The target was a DUF6894 family protein from an unclassified Bradyrhizobium.

Target sequence: MIRYYFDVVIDDDVTVDEEGELLLDVGSARQEASRTLAEIARDDLRLERTIAHLSIIMRTAKGPVCEVIFEWDPKSLQ

Starting antibody Fv, with its heavy chain (HC) and light chain (LC) each numbered sequentially: VH: EVTLKESGPALVKPTQTLTLTCTFSGFLNDIDIKNLGWIRQPPGKALEWLANINYKDEKHYNPSLKNRLTISKDTSKNQVVLTMTNMDPVDTATYYCARARRYTFEVWGQGTMVTVSS VL: DIQMTQSPSSLSASVGDRVTITCLASEDILYLLAWYQQKPGKAPKLLIYAASFLASGVPSRFSGSGSGTDYTLTISSLQPEDFATYYCQQHYSRSLTFGGGTKVEIK

All structures and binding outcomes here are predictions, with no experimental measurements behind them.

## HC R102A

HC R102A, when placed in the starting design, left predicted binding about where it was. In CDR-H3, Arg102 had lain against target Val9 and His53, hydrogen-bonded to that histidine and formed a salt bridge with target Glu67. Alanine replaced all this with a backbone hydrogen bond to target Asp12, and HC Ile31 lost touch with target Ala52. The contacts did not explain why so much could go at so little cost. The starting design remained the current lead.

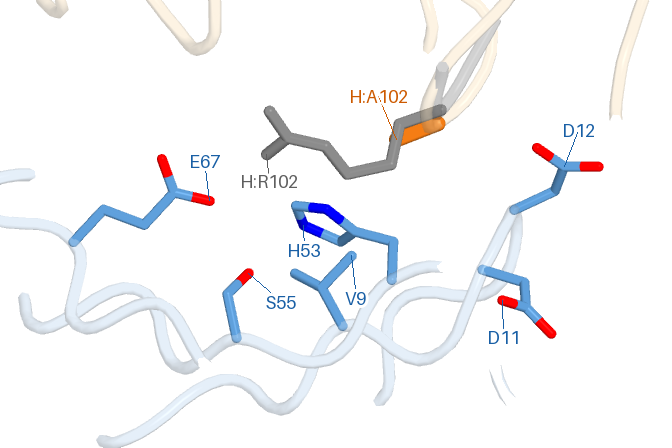
HC R102A, with the old side chain in gray, the new one in orange and target residues, including Val9, Asp12, His53 and Glu67, in blue. The close-ups each come from a single predicted structure, whose polar contacts are dashed; the description keeps to bonds found in a majority of the models.

## HC Y103L

Once HC Y103L was introduced, the modelled interaction with the target strengthened. This CDR-H3 position rested against target Asp12 as either tyrosine or leucine, while nearby HC Arg101 gained a hydrogen bond to target His53. The aromatic ring appeared unnecessary, and a smaller side chain may have let the loop settle more favorably. This variant became the current lead.

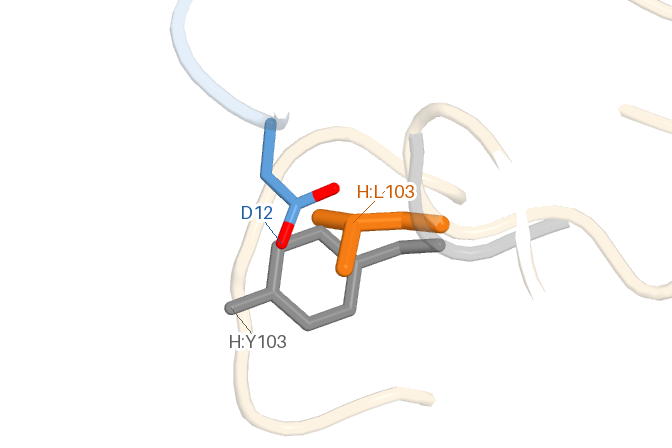
HC Y103L beside target Asp12.

## HC I31V

The HC I31V variant showed essentially unchanged predicted binding. In the current lead, Ile31 of CDR-H1 touched target Arg49 and Ala52. Valine, shorter by one carbon, reached only Ala52, which suggested that the contact with Arg49 added little in this setting. The mutation was not kept.

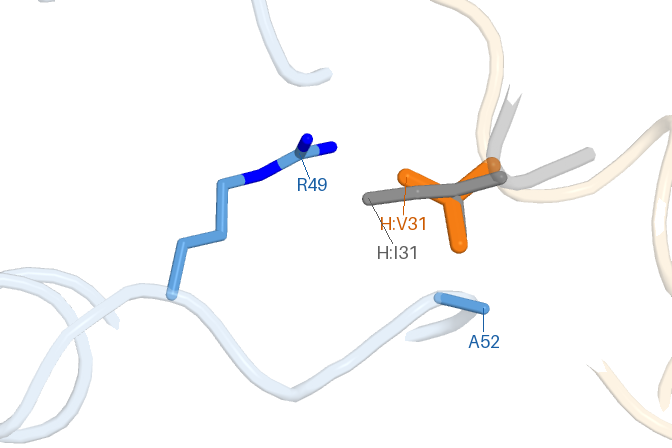
HC I31V with target Arg49 and Ala52.

## LC L32I

The LC L32I variant was predicted to be a weaker binder than the current lead. Either side chain at this CDR-L1 position met target Val14, but the antibody shifted on the target. HC Arg101 and Arg102 lost contacts with target His53 and HC Ile31 left target Ala52, while HC Tyr55 picked up target Asp11. Isoleucine branches closer to the backbone, and accommodating that shape may have displaced the heavy chain. Leucine stayed.

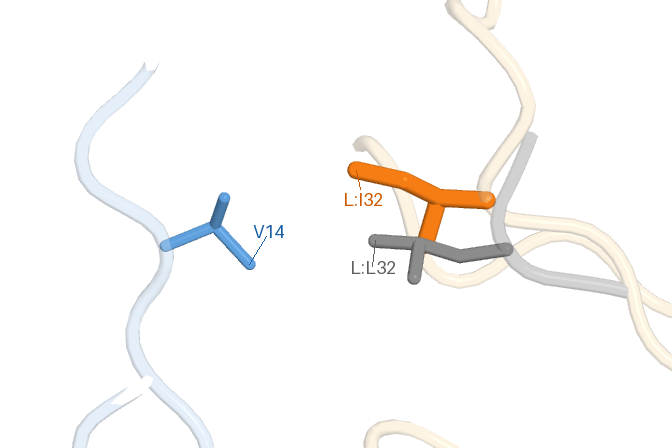
LC L32I next to target Val14.

## LC F53D

LC F53D amounted to a large downgrade in predicted binding. Phe53 in CDR-L2 had covered a largely nonpolar target patch made of Ile57, Pro64, Val65, Cys66 and Glu67. The aspartate variant could not be placed reliably on the target, so its contacts were unknown. A carboxylate would probably be costly to bury there, especially near the like charge of target Glu67. The current lead was retained.

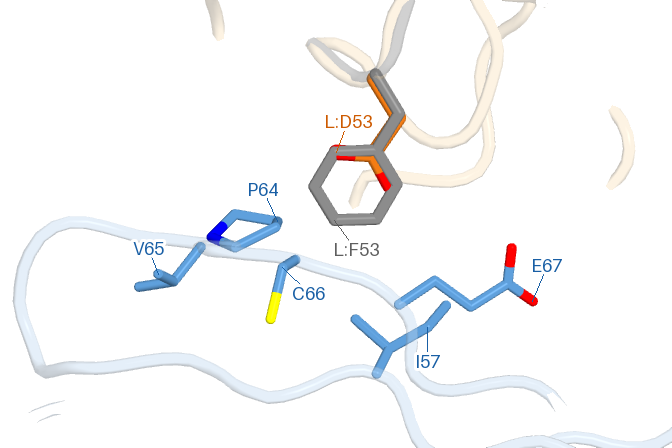
LC F53D laid onto the earlier design's pose, with target Ile57 and Pro64 through Glu67.

## HC R101H

Placing HC R101H in the current lead shifted computed binding unfavorably. Histidine preserved this CDR-H3 position's hydrogen bond and packing with target His53, but not the arginine's salt bridge to target Glu71. Being shorter and mostly uncharged, it was probably a poor partner for that glutamate. Elsewhere, new contacts with target Asp11 and Pro74 came alongside losses at target Ile51, Ala52 and Glu67. Arginine was kept.

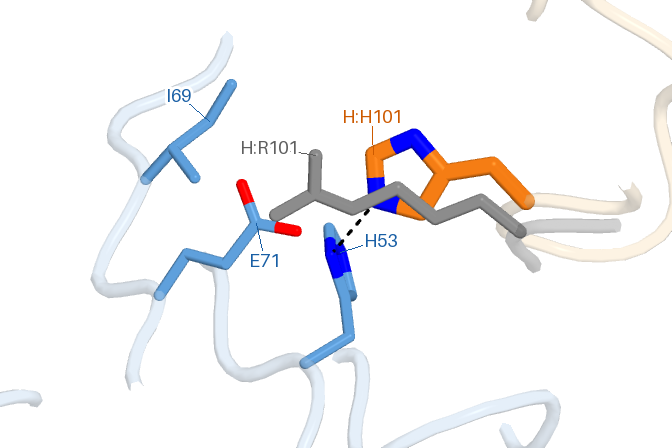
HC R101H with target His53, Ile69 and Glu71.

## LC F53W

With LC F53W introduced, the predicted interaction weakened sharply. Phenylalanine had fitted against target Ile57 and the stretch from Pro64 to Glu67, whereas tryptophan yielded no trustworthy bound arrangement. Aromatic character alone was evidently not enough, and the larger ring system may have exceeded the space available to CDR-L2. The mutation was dropped.

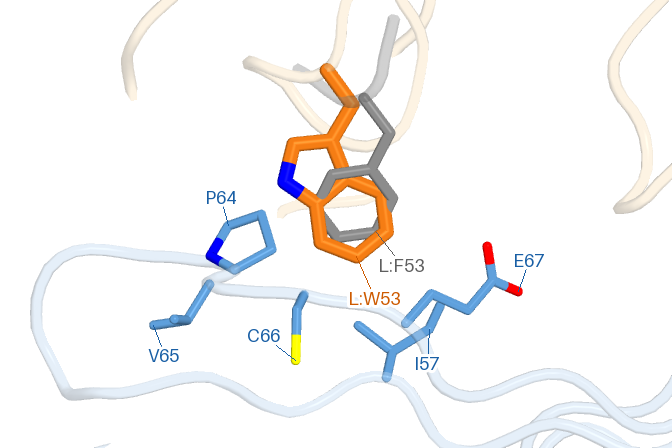
LC F53W with target Ile57, Pro64, Val65, Cys66 and Glu67.

## LC Y49K

The LC Y49K variant showed reduced binding in the prediction. Tyr49, a framework residue, had leaned on target Glu67 and hydrogen-bonded to it. Despite its complementary charge, lysine found no lasting partner, perhaps because it lacked a rigid ring to hold its polar tip in place. The heavy chain also lost contacts with target Ile51, Ala52 and His53 and gained others with target Asp11, Pro74 and Lys75. Tyrosine was retained.

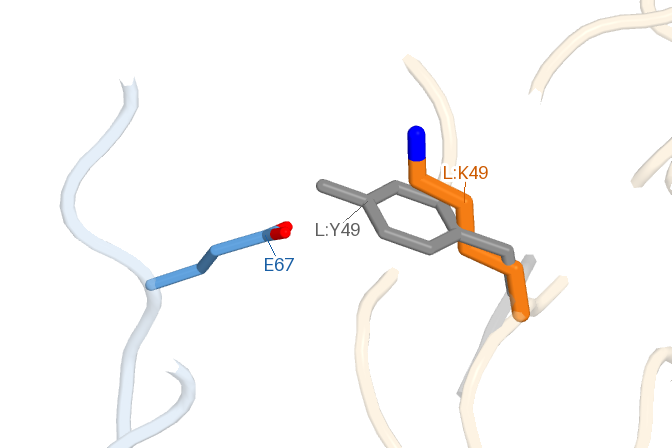
LC Y49K beside target Glu67.

## LC L30T

The LC L30T variant was expected to bind more weakly than the current lead. Leu30 in CDR-L1 had made a hydrophobic contact with target Val16, which the shorter, more polar threonine seemed unable to maintain. Hydrogen bonds from HC Tyr55 to the backbone of target Ile51 and from HC Arg101 to target His53 also disappeared. The mutation was not carried forward.

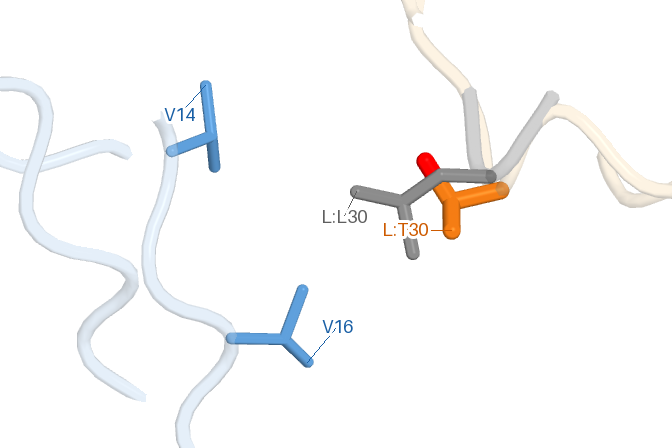
LC L30T with target Val14 and Val16.

## HC N35T

HC N35T was a large upgrade to modelled binding. Asn35 in CDR-H1 had only grazed target Ala52, whereas threonine hydrogen-bonded to target Asp12. Around it, HC Ile31 reached target Ile51, HC Lys34 met target Ala52, and the backbone of HC Arg102 bonded to target Asp12. In exchange, HC Tyr55 lost its bond to the target Ile51 backbone, and HC Arg102 stopped packing against target His53. The compact, branched threonine may have helped by seating the neighboring loops as well as through its own bond. This variant became the current lead, with HC Y103L carried along.

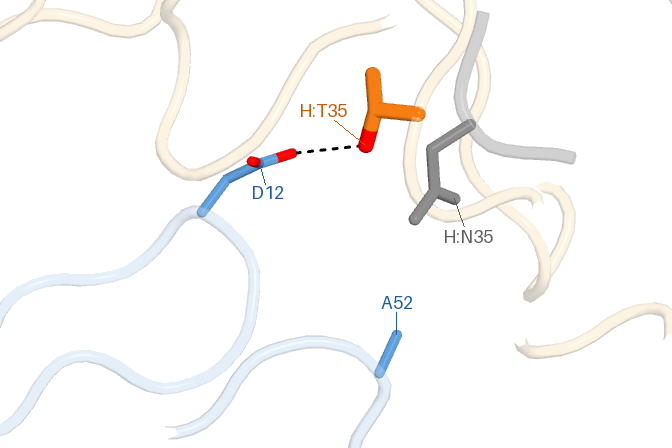
HC N35T with target Asp12 and Ala52.

## HC D32H

HC D32H, when placed in the current lead, shifted predicted binding strongly for the worse. Asp32 in CDR-H1 had formed a salt bridge with target Arg49, and histidine made no stable contact in its place. Adjacent HC Ile31 also came away from target Arg49, Thr50 and Ile51, suggesting that the charge pair had anchored CDR-H1 to this target loop. Added contacts with target Asp7, Val9 and His53 did not compensate, and aspartate stayed.

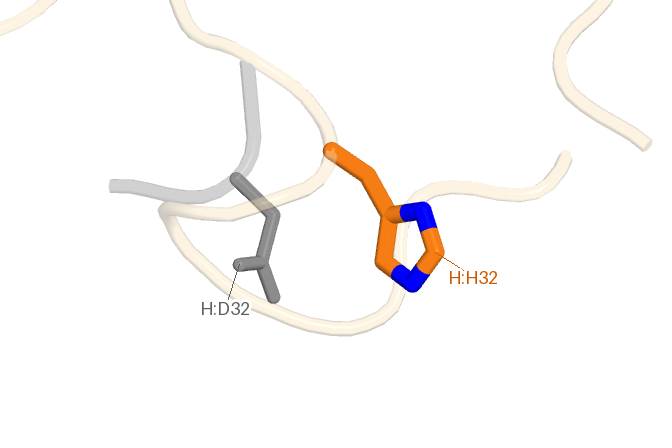
HC D32H with the old binder laid onto the new pose and no target residue near enough to draw.

## LC S52M

After LC S52M was introduced, the computed interaction persisted at about the same strength. Ser52 in CDR-L2 had only brushed target Pro64, and methionine lay more fully against it. That small nonpolar gain may have been offset by the cost of ordering a flexible side chain. The current lead did not change.

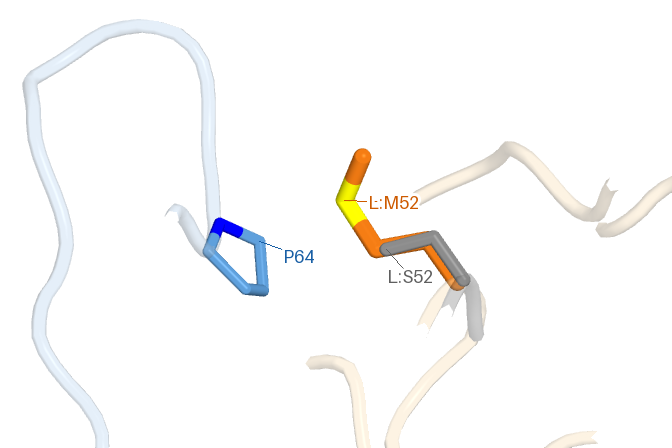
LC S52M next to target Pro64.

## LC S52R

The LC S52R variant showed much the same predicted binding as the current lead. Where serine had made only glancing contact, arginine both packed against target Pro64 and hydrogen-bonded to its backbone. The position seemed to tolerate long side chains without rewarding their extra contacts, and serine was kept.

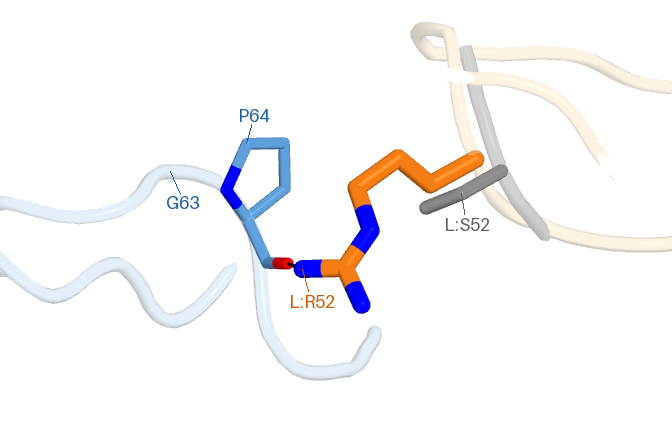
LC S52R with target Gly63 and Pro64.

## LC F53L

The LC F53L variant was predicted to be a stronger binder than the current lead. Leucine held on to target Pro64, Val65 and Cys66 but gave up the phenylalanine's contacts with target Ile57 and Glu67. Nearby, LC Tyr31 gained packing with target Asp7 and LC Ser52 bonded to the backbone of target Pro64, although HC Thr35 lost its hydrogen bond to target Asp12. Taken with the aspartate and tryptophan results, this pointed to a site suited to a nonpolar side chain of moderate size, which may let its neighbors approach more closely. This variant became the current lead.

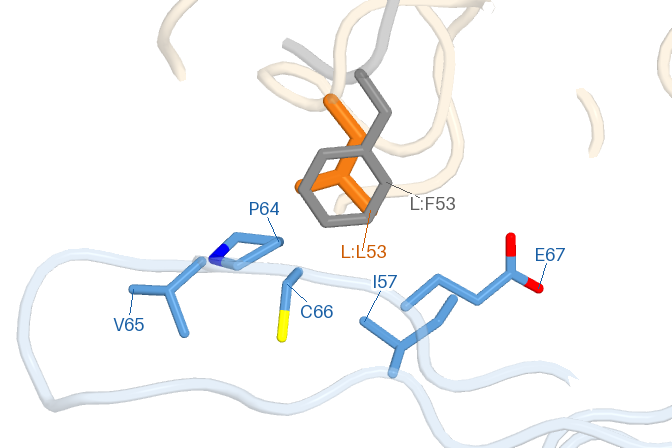
LC F53L with target Ile57 and Pro64 through Glu67.

## LC S52N

LC S52N was a roughly neutral mutation for predicted binding. Asparagine kept the hydrogen bond that serine now made to the backbone of target Pro64 and added packing against the same residue. As with methionine and arginine, more contact here brought no clear benefit, and serine remained.

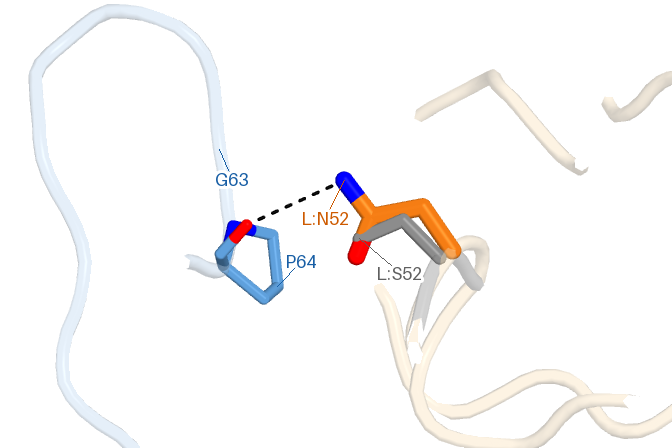
LC S52N with target Gly63 and Pro64.

## Final design and target preferences

The best design overall was HC N35T + HC Y103L + LC F53L, and its predicted binding was far better than that of the starting antibody.

Final sequence: VH: EVTLKESGPALVKPTQTLTLTCTFSGFLNDIDIKTLGWIRQPPGKALEWLANINYKDEKHYNPSLKNRLTISKDTSKNQVVLTMTNMDPVDTATYYCARARRLTFEVWGQGTMVTVSS VL: DIQMTQSPSSLSASVGDRVTITCLASEDILYLLAWYQQKPGKAPKLLIYAASLLASGVPSRFSGSGSGTDYTLTISSLQPEDFATYYCQQHYSRSLTFGGGTKVEIK

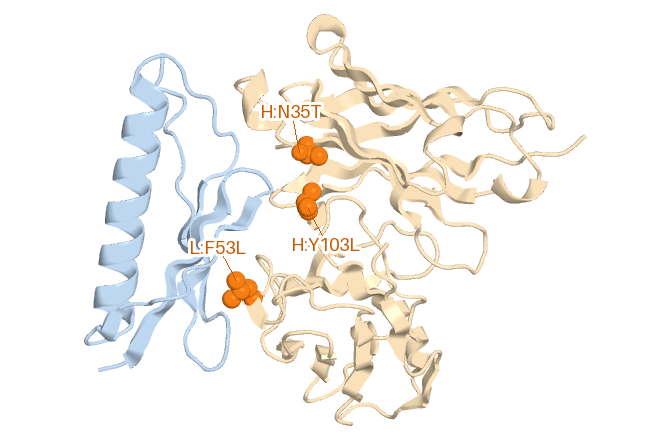
The whole final complex, with the target in pale blue, the binder in pale orange and the side chains of HC N35T + HC Y103L + LC F53L as orange spheres.

On the heavy chain, the predictions favored an acidic residue at position 32 facing target Arg49, and arginine at position 101 reaching target Glu71. Histidine was a poor substitute for either. Near target Asp12, they preferred threonine to asparagine at HC position 35 and leucine to tyrosine at HC position 103. Not every salt bridge mattered equally, since HC Arg102 could become alanine in the starting design with little effect.

On the light chain, they favored leucines at positions 30, 32 and 53, set against target Val16, Val14 and the Pro64 to Cys66 stretch respectively, along with framework Tyr49 on target Glu67. The final interface also included LC Tyr31 across target Asp7, Ile57, Arg59 and Pro64, LC Arg94 paired with target Asp13, and HC Lys34 and Tyr55 on target Ala52, though none of these positions was varied.

Little hinged on the residues tried at LC position 52, or on isoleucine versus valine at HC position 31. The predictions argued against negative charge or extra bulk at LC position 53, a short polar residue at LC position 30, branching near the backbone at LC position 32 and lysine at LC position 49. Overall, they favored medium-sized hydrophobic side chains on the target's nonpolar patches, with the charge pairs to target Arg49 and Glu71 left intact.